The target was a cupin domain-containing protein from Bacteroidota. Its binding site spanned strands, loops and a short helical stretch, and mixed charged side chains with hydrophobic ones.

Target sequence: MNIAKEITFNVDKPFVLPIRKTETVHIFALGLLKEQIFAKHKTQIPALLVVLQGSILFRINSEEIRLAALDTYQIPIDTEHDVTGLDEENIFMITKEKA

The binder was an antibody Fv with a heavy chain (HC) and a light chain (LC).

Starting sequences: VH: QVQLVQSGAEVKKTGSSVKVSCKASGYLFALLSIHWVRQAPGQALEWMGHFRPLKDKAKYNDKFKGRVTLTVDRSMSTAYMELSSLRSEDTAMYYCKTSNALDPYWGQGTMVTVSS VL: DIVMTQSPDSLAVSLGERATINCKSSQSIYNKHGKSIVVTWYQQKPGQPPKLLIYWNSKRASGVPDRFSGSGSGTDFTLTISSLQAEDVAVYYCQNYKFYPWTFGQGTKVEIK

The two are predicted to dock like this:
């Protein structure tokens, strides 16, 4: 699978590409156009975010963090966050792993 | 360090074509779009288009009516802009650049002079 | 195409004084959700490529001094230099980064009075 080839960017909503799901691991990629928001949420499962293409604005605890391609961020549990696409076409991957 | 090095200045006649190269280093070439922007002497900047290496696709400013062709050679980490059917109004400094959103890197510019 | 019109075309300001540059778009530049205004500001010094100052209307690029600020909404946008420094002598461009094609204003030259 090539993530960039499998992702379709939609003007109406973020595109979610499933990669792997087991009882303990959930991996998916997101495609965001400029200005698109992967909406506010929080999770009980620790997550690692990896930017694959473009750049994103990551908002957490009233902070804005700019992440470019190949930057990573460890998303803490129980903390509201959202992601906004900054470049034309942005791809990031989320890995969730249950303890 | 990210670096974009463009090919040298060109003098062309009306009706001919020019192809400007932009060699990238210091980052993974496929991960950033390459934009082309020109600036005629004493004039505003003008966005010509961009190329997305991972999608192997370009998007163009329709103002150029298909006269612009954007390509890349990923093995050489090099982007190309070809402008055909040159007019005197195409006399400008041509820039390649990375991403518009975060810390964009610019080439040094390539002066293209078009005369009859 | 969205036309970006800057005013004034040139501006002379004394060192340490405020410089204000206006940019007007031919159409409203709103996010459909009302959340983001995608207008960009560049600084260009002679013989150099443009340098990013402000993205998304009001967000300063990395390394840009806090004397630079952007604001505005709808069709009216402003770049402000709160205390002009000698190194701020340049041409400033606004850019529509919302809708294709991404058009630039004609530029505003800032000089020391």
């Amino acid at each position: 699978m090539n993530i960039a080839k499998e992702i379709t960017f939609n003007v109406d909503k973020p595109f979610v590409l499933p990669i792997r799901k087991t009882e303990t691991v959930h991996i998916f990629a997101l495609g965001l156009l400029k200005e698109q928001i992967f909406a506010k949420h929080k999770t009980q499962i620790p997550a690692l975010l990896v930017v694959l293409q473009g750049s994103i604005l990551f908002r957490i605890n009233s902070e804005e963090i700019r992440l470019a391609a190949l930057d990573t961020y460890q998303i803490p549990i129980d903390t509201e966050h959202d992601v906004t696409g900054l470049d034309e076409e942005n791809i990031f991957m989320i890995t969730k792993e249950k303890a | 360090q990210v670096q974009l090095v463009q090919s040298g200045a060109e003098v062309k006649k009306t009706g001919s074509s020019v192809k400007v190269s932009c060699k990238a280093s210091g980052y993974l070439f496929a991960l950033l779009s390459i934009h082309w922007v020109r600036q005629a002497p004493g004039q505003a900047l003008e966005w010509m288009g961009h190329f997305r290496p991972l999608k192997d696709k370009a998007k163009y400013n329709d103002k150029f009516k298909g006269r612009v062709t954007l390509t890349v050679d990923r093995s050489m980490s090099t982007a190309y802009m070809e402008l055909s059917s040159l007019r005197s109004e195409d006399t400008a400094m041509y820039y390649c650049k990375t991403s518009n959103a975060l810390d964009p890197y610019w080439g040094q510019g390539t002066m293209v002079t078009v005369s009859s | 195409d969205i036309v970006m019109t800057q005013s004034p075309d040139s501006l002379a300001v004394s060192l340490g004084e405020r410089a204000t540059i206006n940019c007007k778009s031919s159409q409203s530049i709103y996010n459909k959700h009302g959340k983001s205004i995608v207008v960009t500001w560049y600084q260009q010094k002679p013989g150099q490529p443009p340098k990013l100052l402000i993205y998304w209307n009001s967000k300063r690029a990395s390394g840009v001094p806090d004397r630079f600020s952007g604001s505005g909404s709808g069709t009216d946008f402003t770049l402000t230099i709160s205390s002009l420094q000698a190194e701020d002598v340049a041409v400033y461009y606004c850019q529509n980064y919302k809708f294709y094609p991404w058009t630039f204003g004609q530029g505003t030259k800032v000089e020391i009075k």

Numbering runs sequentially along each chain, and residues without an HC or LC label belong to the target. All structures and binding effects were computed and would need experiments to confirm them. Each design was built from, and compared with, the best so far, called the incumbent.

## Design 1

The first design changed HC alanine 101 to leucine and LC arginine 60 to glycine. The alanine had rested against Leu86 and Asp87, while the arginine grazed Arg66. Relative to the incumbent, predicted affinity fell sharply. No reliable pose emerged, so crowding by the branched leucine was only one possible explanation.

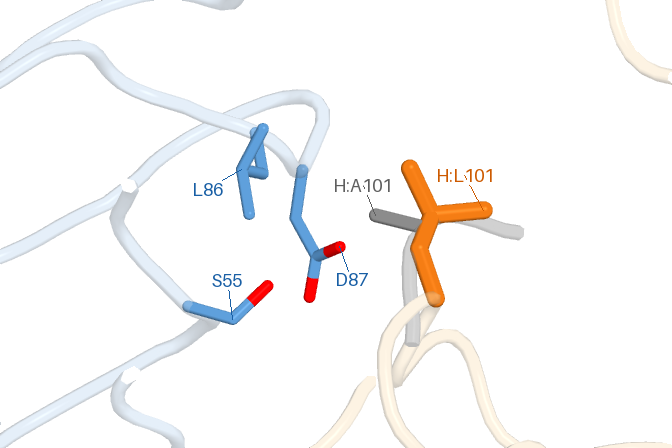
HC alanine 101 to leucine near Leu86 and Asp87, with the old side chain gray, the new one orange and target residues blue. In every panel, a dashed line is a polar contact in that particular model; the discussion ignores those that don't recur across predictions.

## Design 2

LC serine 62, at the fringe of the interface near Arg66, became glycine. This had no net effect on predicted binding, and the incumbent stayed. Glycine made the same glancing contact, suggesting that the hydroxyl contributed little.

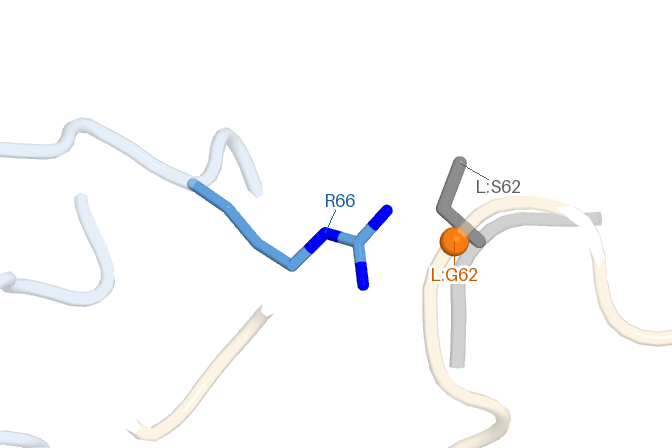
LC serine 62 to glycine near Arg66.

## Design 3

The substitution of LC asparagine 31 to tyrosine replaced a residue that lightly touched Glu35. It greatly destabilized the modelled complex. The binder could not be placed with confidence; perhaps the ring was too large for this part of the loop.

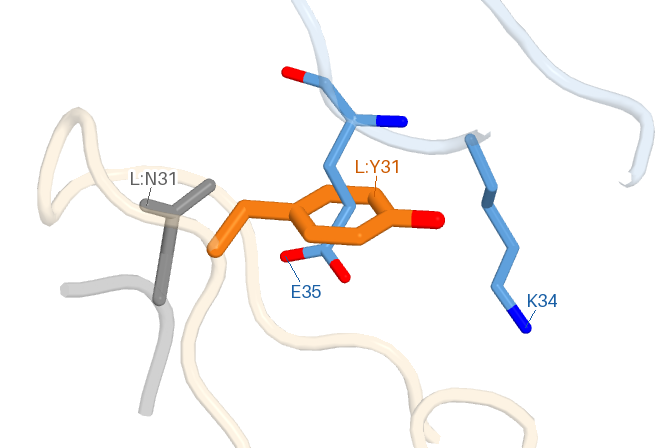
LC asparagine 31 to tyrosine, overlaid on the earlier pose near Lys34 and Glu35.

## Design 4

Two substitutions came together: HC lysine 55 to isoleucine and LC tyrosine 55 to leucine. The lysine had hydrogen-bonded to the backbone of Ala4 and Ile7 and lain against Phe9; the tyrosine had packed against and hydrogen-bonded to Arg66. The swap left a much weaker predicted binder, with no dependable pose. Neither new side chain could form hydrogen bonds, so either may have been responsible.

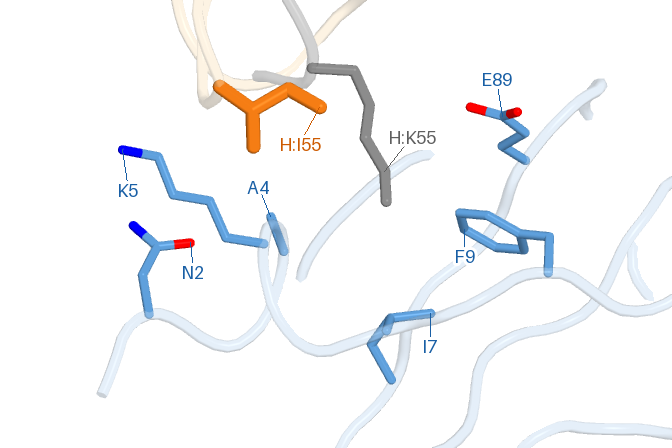
HC lysine 55 to isoleucine near Ala4, Ile7 and Phe9.

## Design 5

This design changed only HC lysine 55 to tyrosine, at the same contact with Ala4, Ile7 and Phe9. Compared with the incumbent, it showed a large loss of predicted affinity. Its pose was again uncertain. Lysine's flexible chain and terminal amine probably reached the backbone carbonyls in a way that neither tyrosine nor isoleucine could.

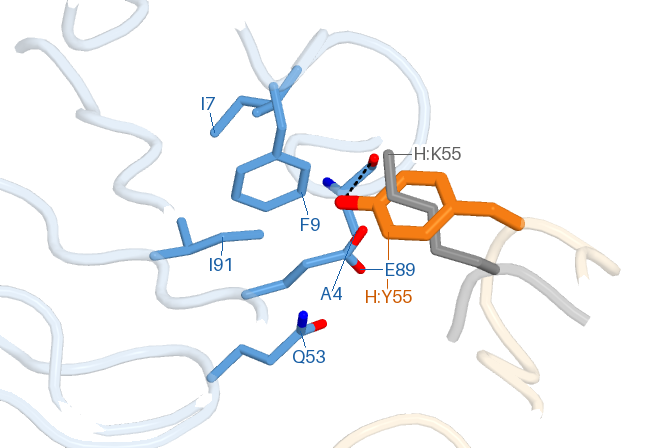
HC lysine 55 to tyrosine near Ala4, Ile7 and Phe9.

## Design 6

HC arginine 52, which packed against Glu89 and formed a salt bridge with it, became asparagine. Predicted binding was enhanced, and this design became the incumbent.

The asparagine hydrogen-bonded to both Gln53 and Glu89. The backbone of HC Ala30 now bonded to Gln53 and that of HC Leu31 to the Gly54 backbone, while HC His35 met Glu88. The shorter side chain probably let the heavy chain settle closer, trading one salt bridge for several hydrogen bonds.

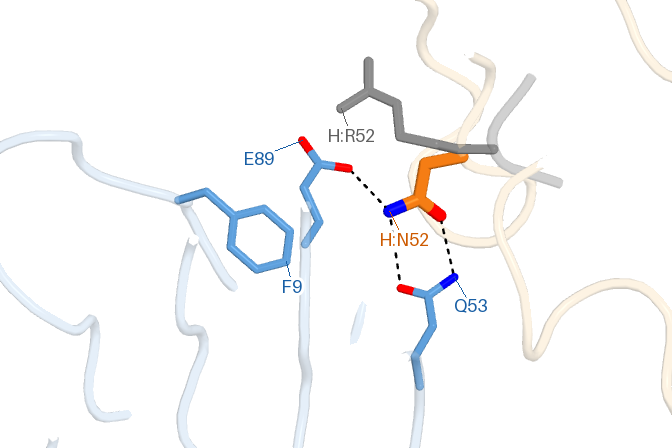
HC arginine 52 to asparagine near Gln53 and Glu89.

## Design 7

The substitutions were LC glycine 34 to serine and LC tryptophan 102 to tyrosine. The glycine had made no lasting contact, and the tryptophan had packed against Glu88. Together they stabilized the modelled complex, and both were carried forward.

The serine hydrogen-bonded to Glu35 and touched Ile37, and LC Ser36 also gained a bond to Glu35. The tyrosine kept the packing on Glu88 while hydrogen-bonding to it and to Lys34. Hydroxyl groups appeared to suit these charged residues, although the two contributions could not be separated.

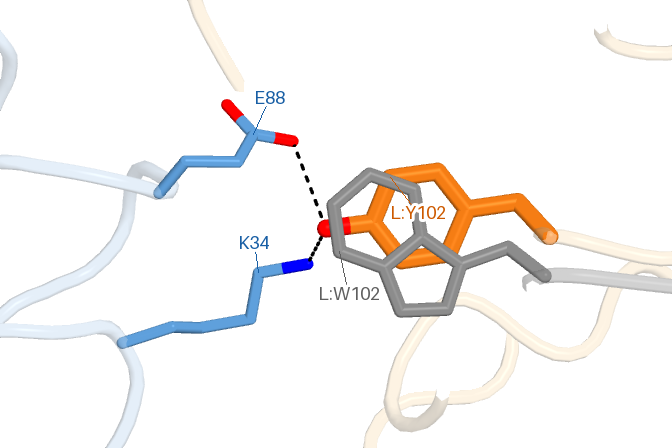
LC tryptophan 102 to tyrosine near Lys34 and Glu88.

## Design 8

HC alanine 101, which touched Leu86 and bonded through its backbone to Asp87, became asparagine. The result was predicted to bind about equally well and was not kept. Asparagine hydrogen-bonded to Asp87 and the Leu86 backbone, but these bonds may only have repaid the cost of stripping water from its amide.

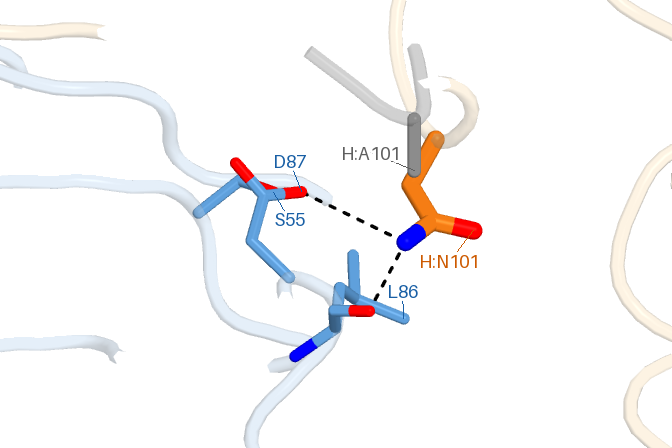
HC alanine 101 to asparagine near Leu86 and Asp87.

## Design 9

This design combined HC leucine 31 to isoleucine with LC tryptophan 56 to phenylalanine. The leucine had packed against Ala69 and Leu70, and the tryptophan against Glu35, Thr84 and Leu86. Predicted affinity dropped below the incumbent's.

Isoleucine preserved the leucine's contacts, whereas phenylalanine exchanged Thr84 for Lys34. Hydrogen bonds from LC Ser34 to Glu35 and LC Tyr102 to Glu88 disappeared, hinting that the smaller ring had shifted the light chain.

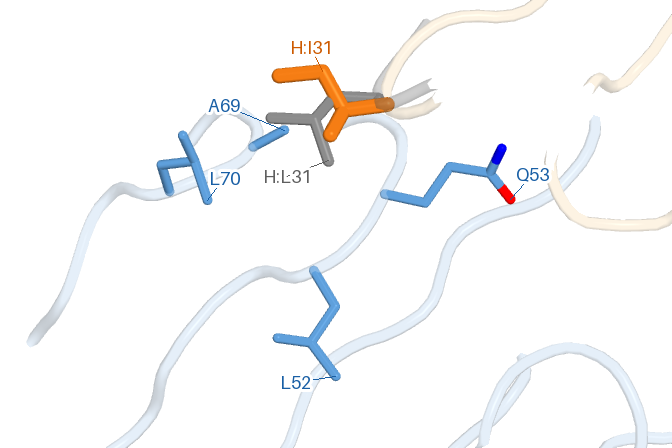
HC leucine 31 to isoleucine near Ala69 and Leu70.

## Design 10

The substitutions were HC leucine 31 to tyrosine, LC serine 34 to leucine and LC lysine 98 to asparagine. The leucine had lain against Ala69 and Leu70, while the serine and lysine held Glu35 by a hydrogen bond and a salt bridge. Predicted binding was severely impaired. No credible pose remained to interpret, but removing two partners of Glu35 was a plausible cause.

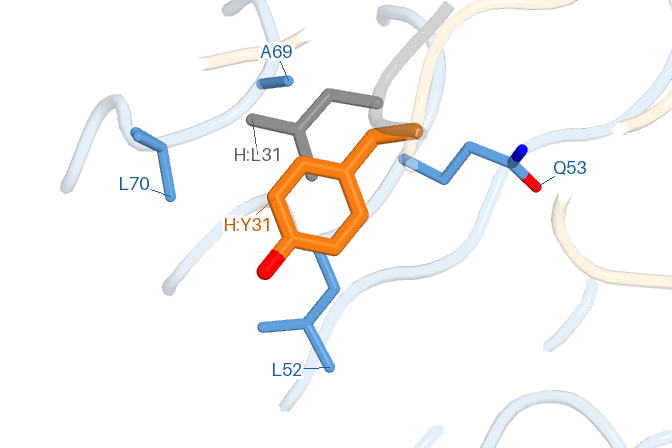
HC leucine 31 to tyrosine, overlaid on the earlier pose near Ala69 and Leu70.

## Design 11

Next came HC asparagine 100 to isoleucine, HC leucine 102 to glycine and LC lysine 98 to valine. The old residues had, respectively, brushed Ser55 and Asp87, packed against Arg66 and paired with Glu35. The modelled complex was strongly destabilized, and its geometry was unresolved. Lost packing, lost charge pairing or a reshaped HC loop could each have contributed.

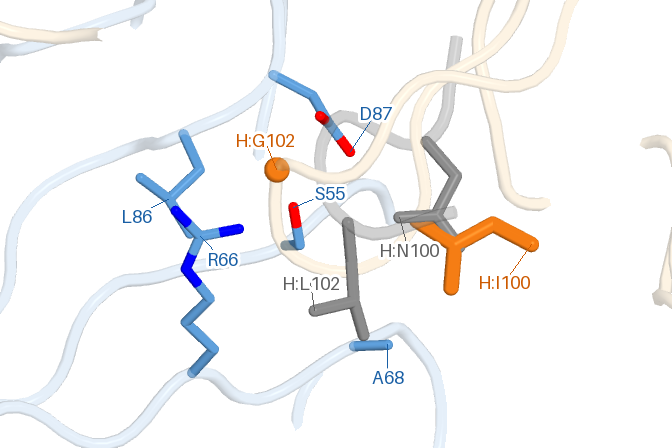
HC asparagine 100 to isoleucine and HC leucine 102 to glycine near Ser55, Arg66 and Asp87.

## Design 12

This design paired HC leucine 54 to valine with LC serine 34 to arginine. The leucine had touched Ala4 and Gln53; the serine had bonded to Glu35 and touched Ile37. The exchange gave a weaker predicted binder.

Both replacements kept their neighbors, but arginine bonded to the Glu35 backbone without forming a salt bridge. HC Ala30 and HC Asn52 lost their bonds to Gln53, and HC His35 its bond to Glu88, suggesting that the heavy chain had moved.

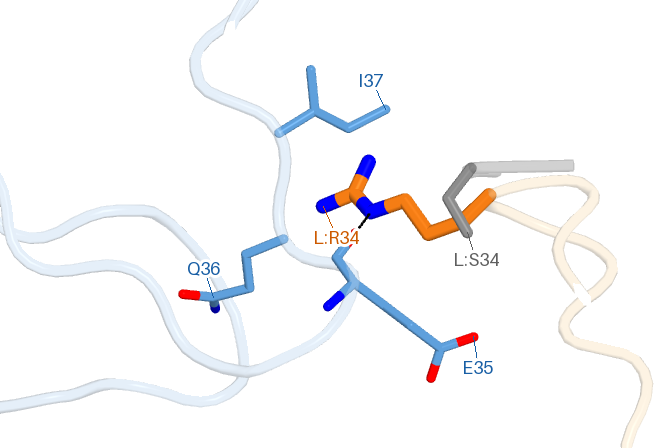
LC serine 34 to arginine near Glu35 and Ile37.

## Design 13

The substitutions were HC asparagine 100 to glycine, LC lysine 59 to arginine and LC lysine 98 to tyrosine. The asparagine had skimmed Ser55 and Asp87, and the lysines had formed salt bridges with Glu64 and Glu35, respectively. Against the incumbent, the loss of predicted affinity was large.

Glycine barely reached Asp87. Arginine retained the Glu64 bridge but approached the like-charged Arg66, and tyrosine merely packed on Glu35. LC Ser34 and LC Ser36 also released Glu35, so the collapse of that polar network probably mattered.

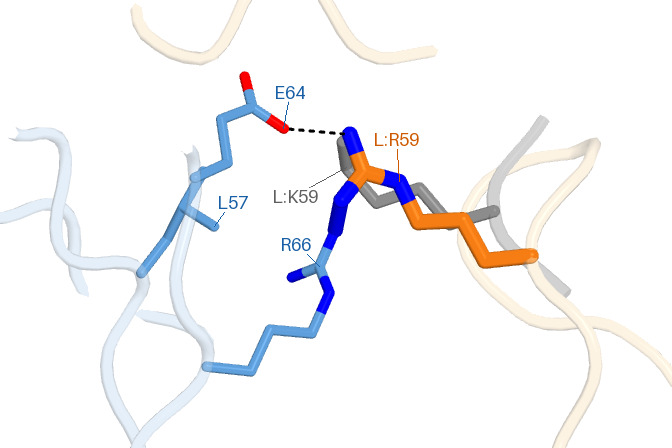
LC lysine 59 to arginine near Glu64 and Arg66.

## Design 14

This design carried HC leucine 31 to tyrosine, LC serine 36 to tryptophan and LC tyrosine 55 to aspartate. The originals had packed against Ala69 and Leu70, bonded to Glu35 and bonded to Arg66, respectively. Predicted binding was greatly impaired.

The new tyrosine added contact with Leu52, but tryptophan only skirted Leu57, Arg59 and Thr84. Aspartate made no stable contact, perhaps being too short to reach Arg66. The added packing apparently did not offset the lost hydrogen bonds.

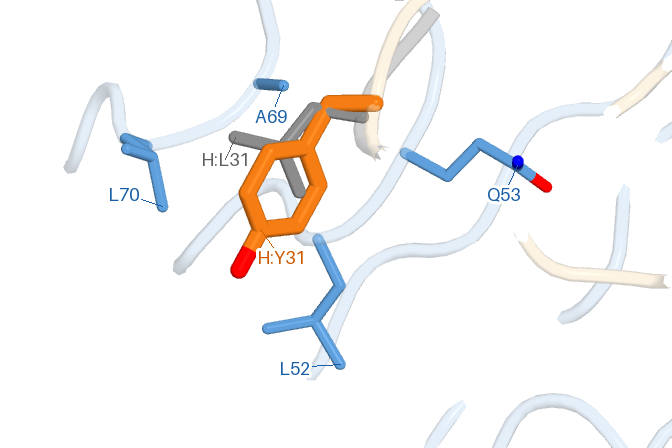
HC leucine 31 to tyrosine near Leu52, Ala69 and Leu70.

## Design 15

Here LC serine 36 to arginine accompanied LC tyrosine 100 to leucine. The serine had bonded to Glu35, and the tyrosine had grazed Glu88. The pair destabilized the modelled complex. Leucine lost touch with the target, while arginine left Glu35 for a salt bridge with Glu64. Repulsion from nearby Arg59 may have undercut that bridge.

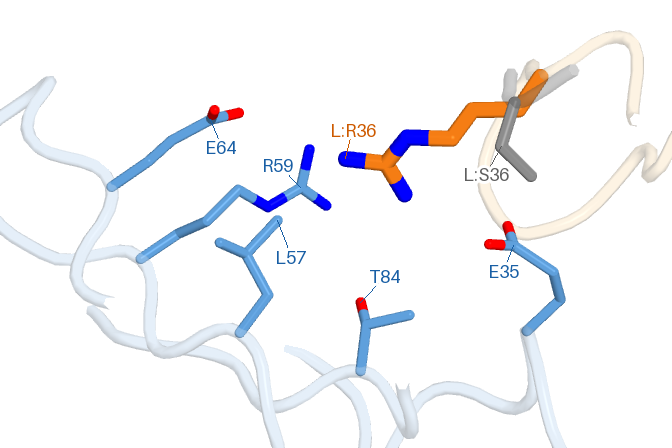
LC serine 36 to arginine near Glu35, Arg59 and Glu64.

## Design 16

The substitutions HC histidine 50 to arginine and LC asparagine 31 to valine replaced residues that packed against Glu88 and Glu35, respectively. They left a weaker predicted binder. Arginine kept the Glu88 contact and added a salt bridge to Glu89, but valine disengaged and LC Ser36 lost its bond to Glu35. The damage around Glu35 may have outweighed the new bridge.

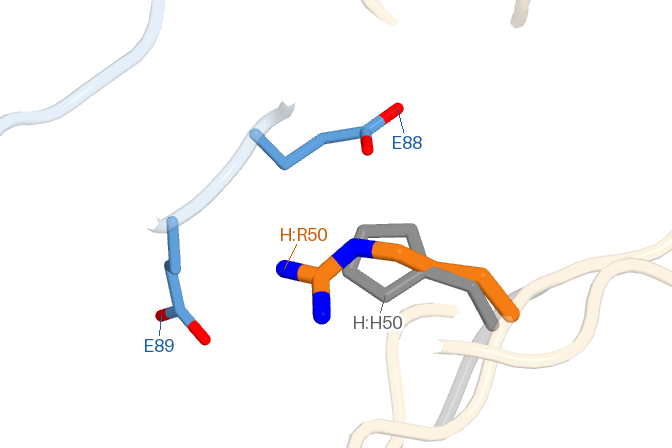
HC histidine 50 to arginine near Glu88 and Glu89.

## Design 17

This design combined HC serine 99 to aspartate, HC leucine 102 to lysine and LC tyrosine 97 to serine. The serine had lightly touched Asp87 and Glu88, and the leucine had packed on Arg66. The tyrosine had contacted and hydrogen-bonded to Lys34 and Glu88. Predicted affinity rose above the incumbent's, and all three substitutions were kept.

Aspartate packed against Asp87 and Glu88 and bonded to the Glu88 backbone. Lysine still lay against Arg66, and serine retained only a backbone bond to Lys34. LC Tyr100 gained a bond to Glu88, and HC Asn100 replaced LC Tyr55 in bonding to Arg66. This rearrangement may have compensated for bringing like charges together, but the contacts did not clearly explain the gain.

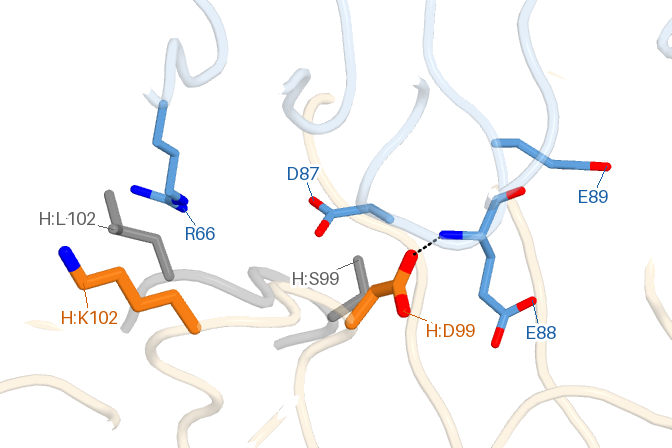
HC serine 99 to aspartate and HC leucine 102 to lysine near Arg66, Asp87 and Glu88.

## Design 18

The substitutions were HC alanine 101 to asparagine, LC serine 36 to arginine and LC asparagine 57 to alanine. The alanine had engaged Leu86 and Asp87, the serine had bonded to Glu35, and the asparagine had made no persistent contact. Predicted binding suffered badly, and the incumbent stayed.

HC Asn101 scarcely touched its neighbors, LC Ala57 made no contact, and LC Arg36 again turned to Glu64. Since HC Asn101 had been tolerated alone in an earlier incumbent, the arginine was the likeliest, though unproven, cause.

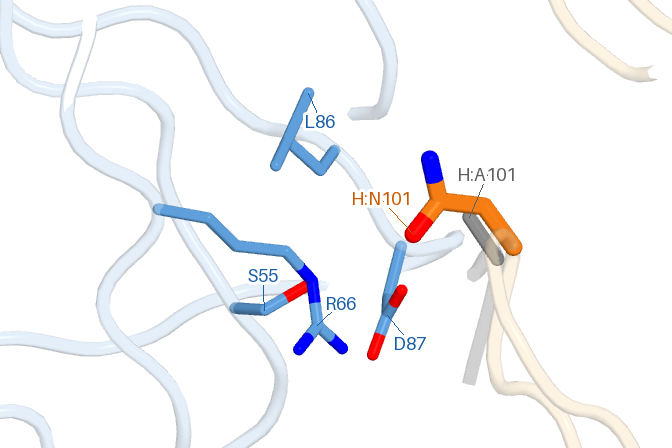
HC alanine 101 to asparagine near Leu86 and Asp87.

## What the predictions favored

Design 17 was the best overall, with a confidently modelled interface and far stronger predicted binding than the start. It carried HC Asn52, HC Asp99, HC Lys102, LC Ser34, LC Ser97 and LC Tyr102.

Final sequences: VH: QVQLVQSGAEVKKTGSSVKVSCKASGYLFALLSIHWVRQAPGQALEWMGHFNPLKDKAKYNDKFKGRVTLTVDRSMSTAYMELSSLRSEDTAMYYCKTDNAKDPYWGQGTMVTVSS VL: DIVMTQSPDSLAVSLGERATINCKSSQSIYNKHSKSIVVTWYQQKPGQPPKLLIYWNSKRASGVPDRFSGSGSGTDFTLTISSLQAEDVAVYYCQNSKFYPYTFGQGTKVEIK

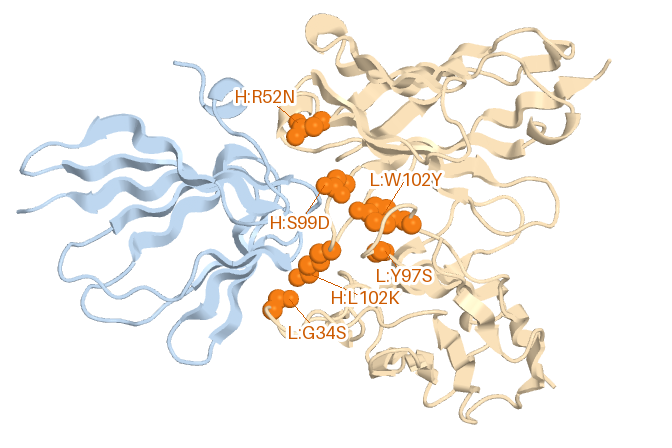
The final complex, with the target pale blue, the binder pale orange and side chains that differ from the start as orange spheres.

The predictions favored polar partners of suitable length around the target's acidic residues. Glu35 was held by LC Asn31, LC Ser34, LC Ser36 and LC Lys98, and every design replacing one of these fared worse, although usually with other substitutions present. Glu88 accepted hydrogen bonds from LC Tyr100 and LC Tyr102, and Glu64 paired with LC Lys59.

The best single-substitution evidence favored a short amide at HC 52, bridging Gln53 and Glu89, and lysine at HC 55, reaching the backbone of Ala4 and Ile7. Hydrophobic packing came from HC Leu31 on Ala69 and Leu70, HC Leu54 on Ala4, and LC Trp56 and HC Ala101 on Leu86.

The models argued against bulky side chains at LC 31, 34 and 36, against removing the lysines at HC 55 and LC 98, and against giving up well-placed hydrogen bonds merely to add a salt bridge.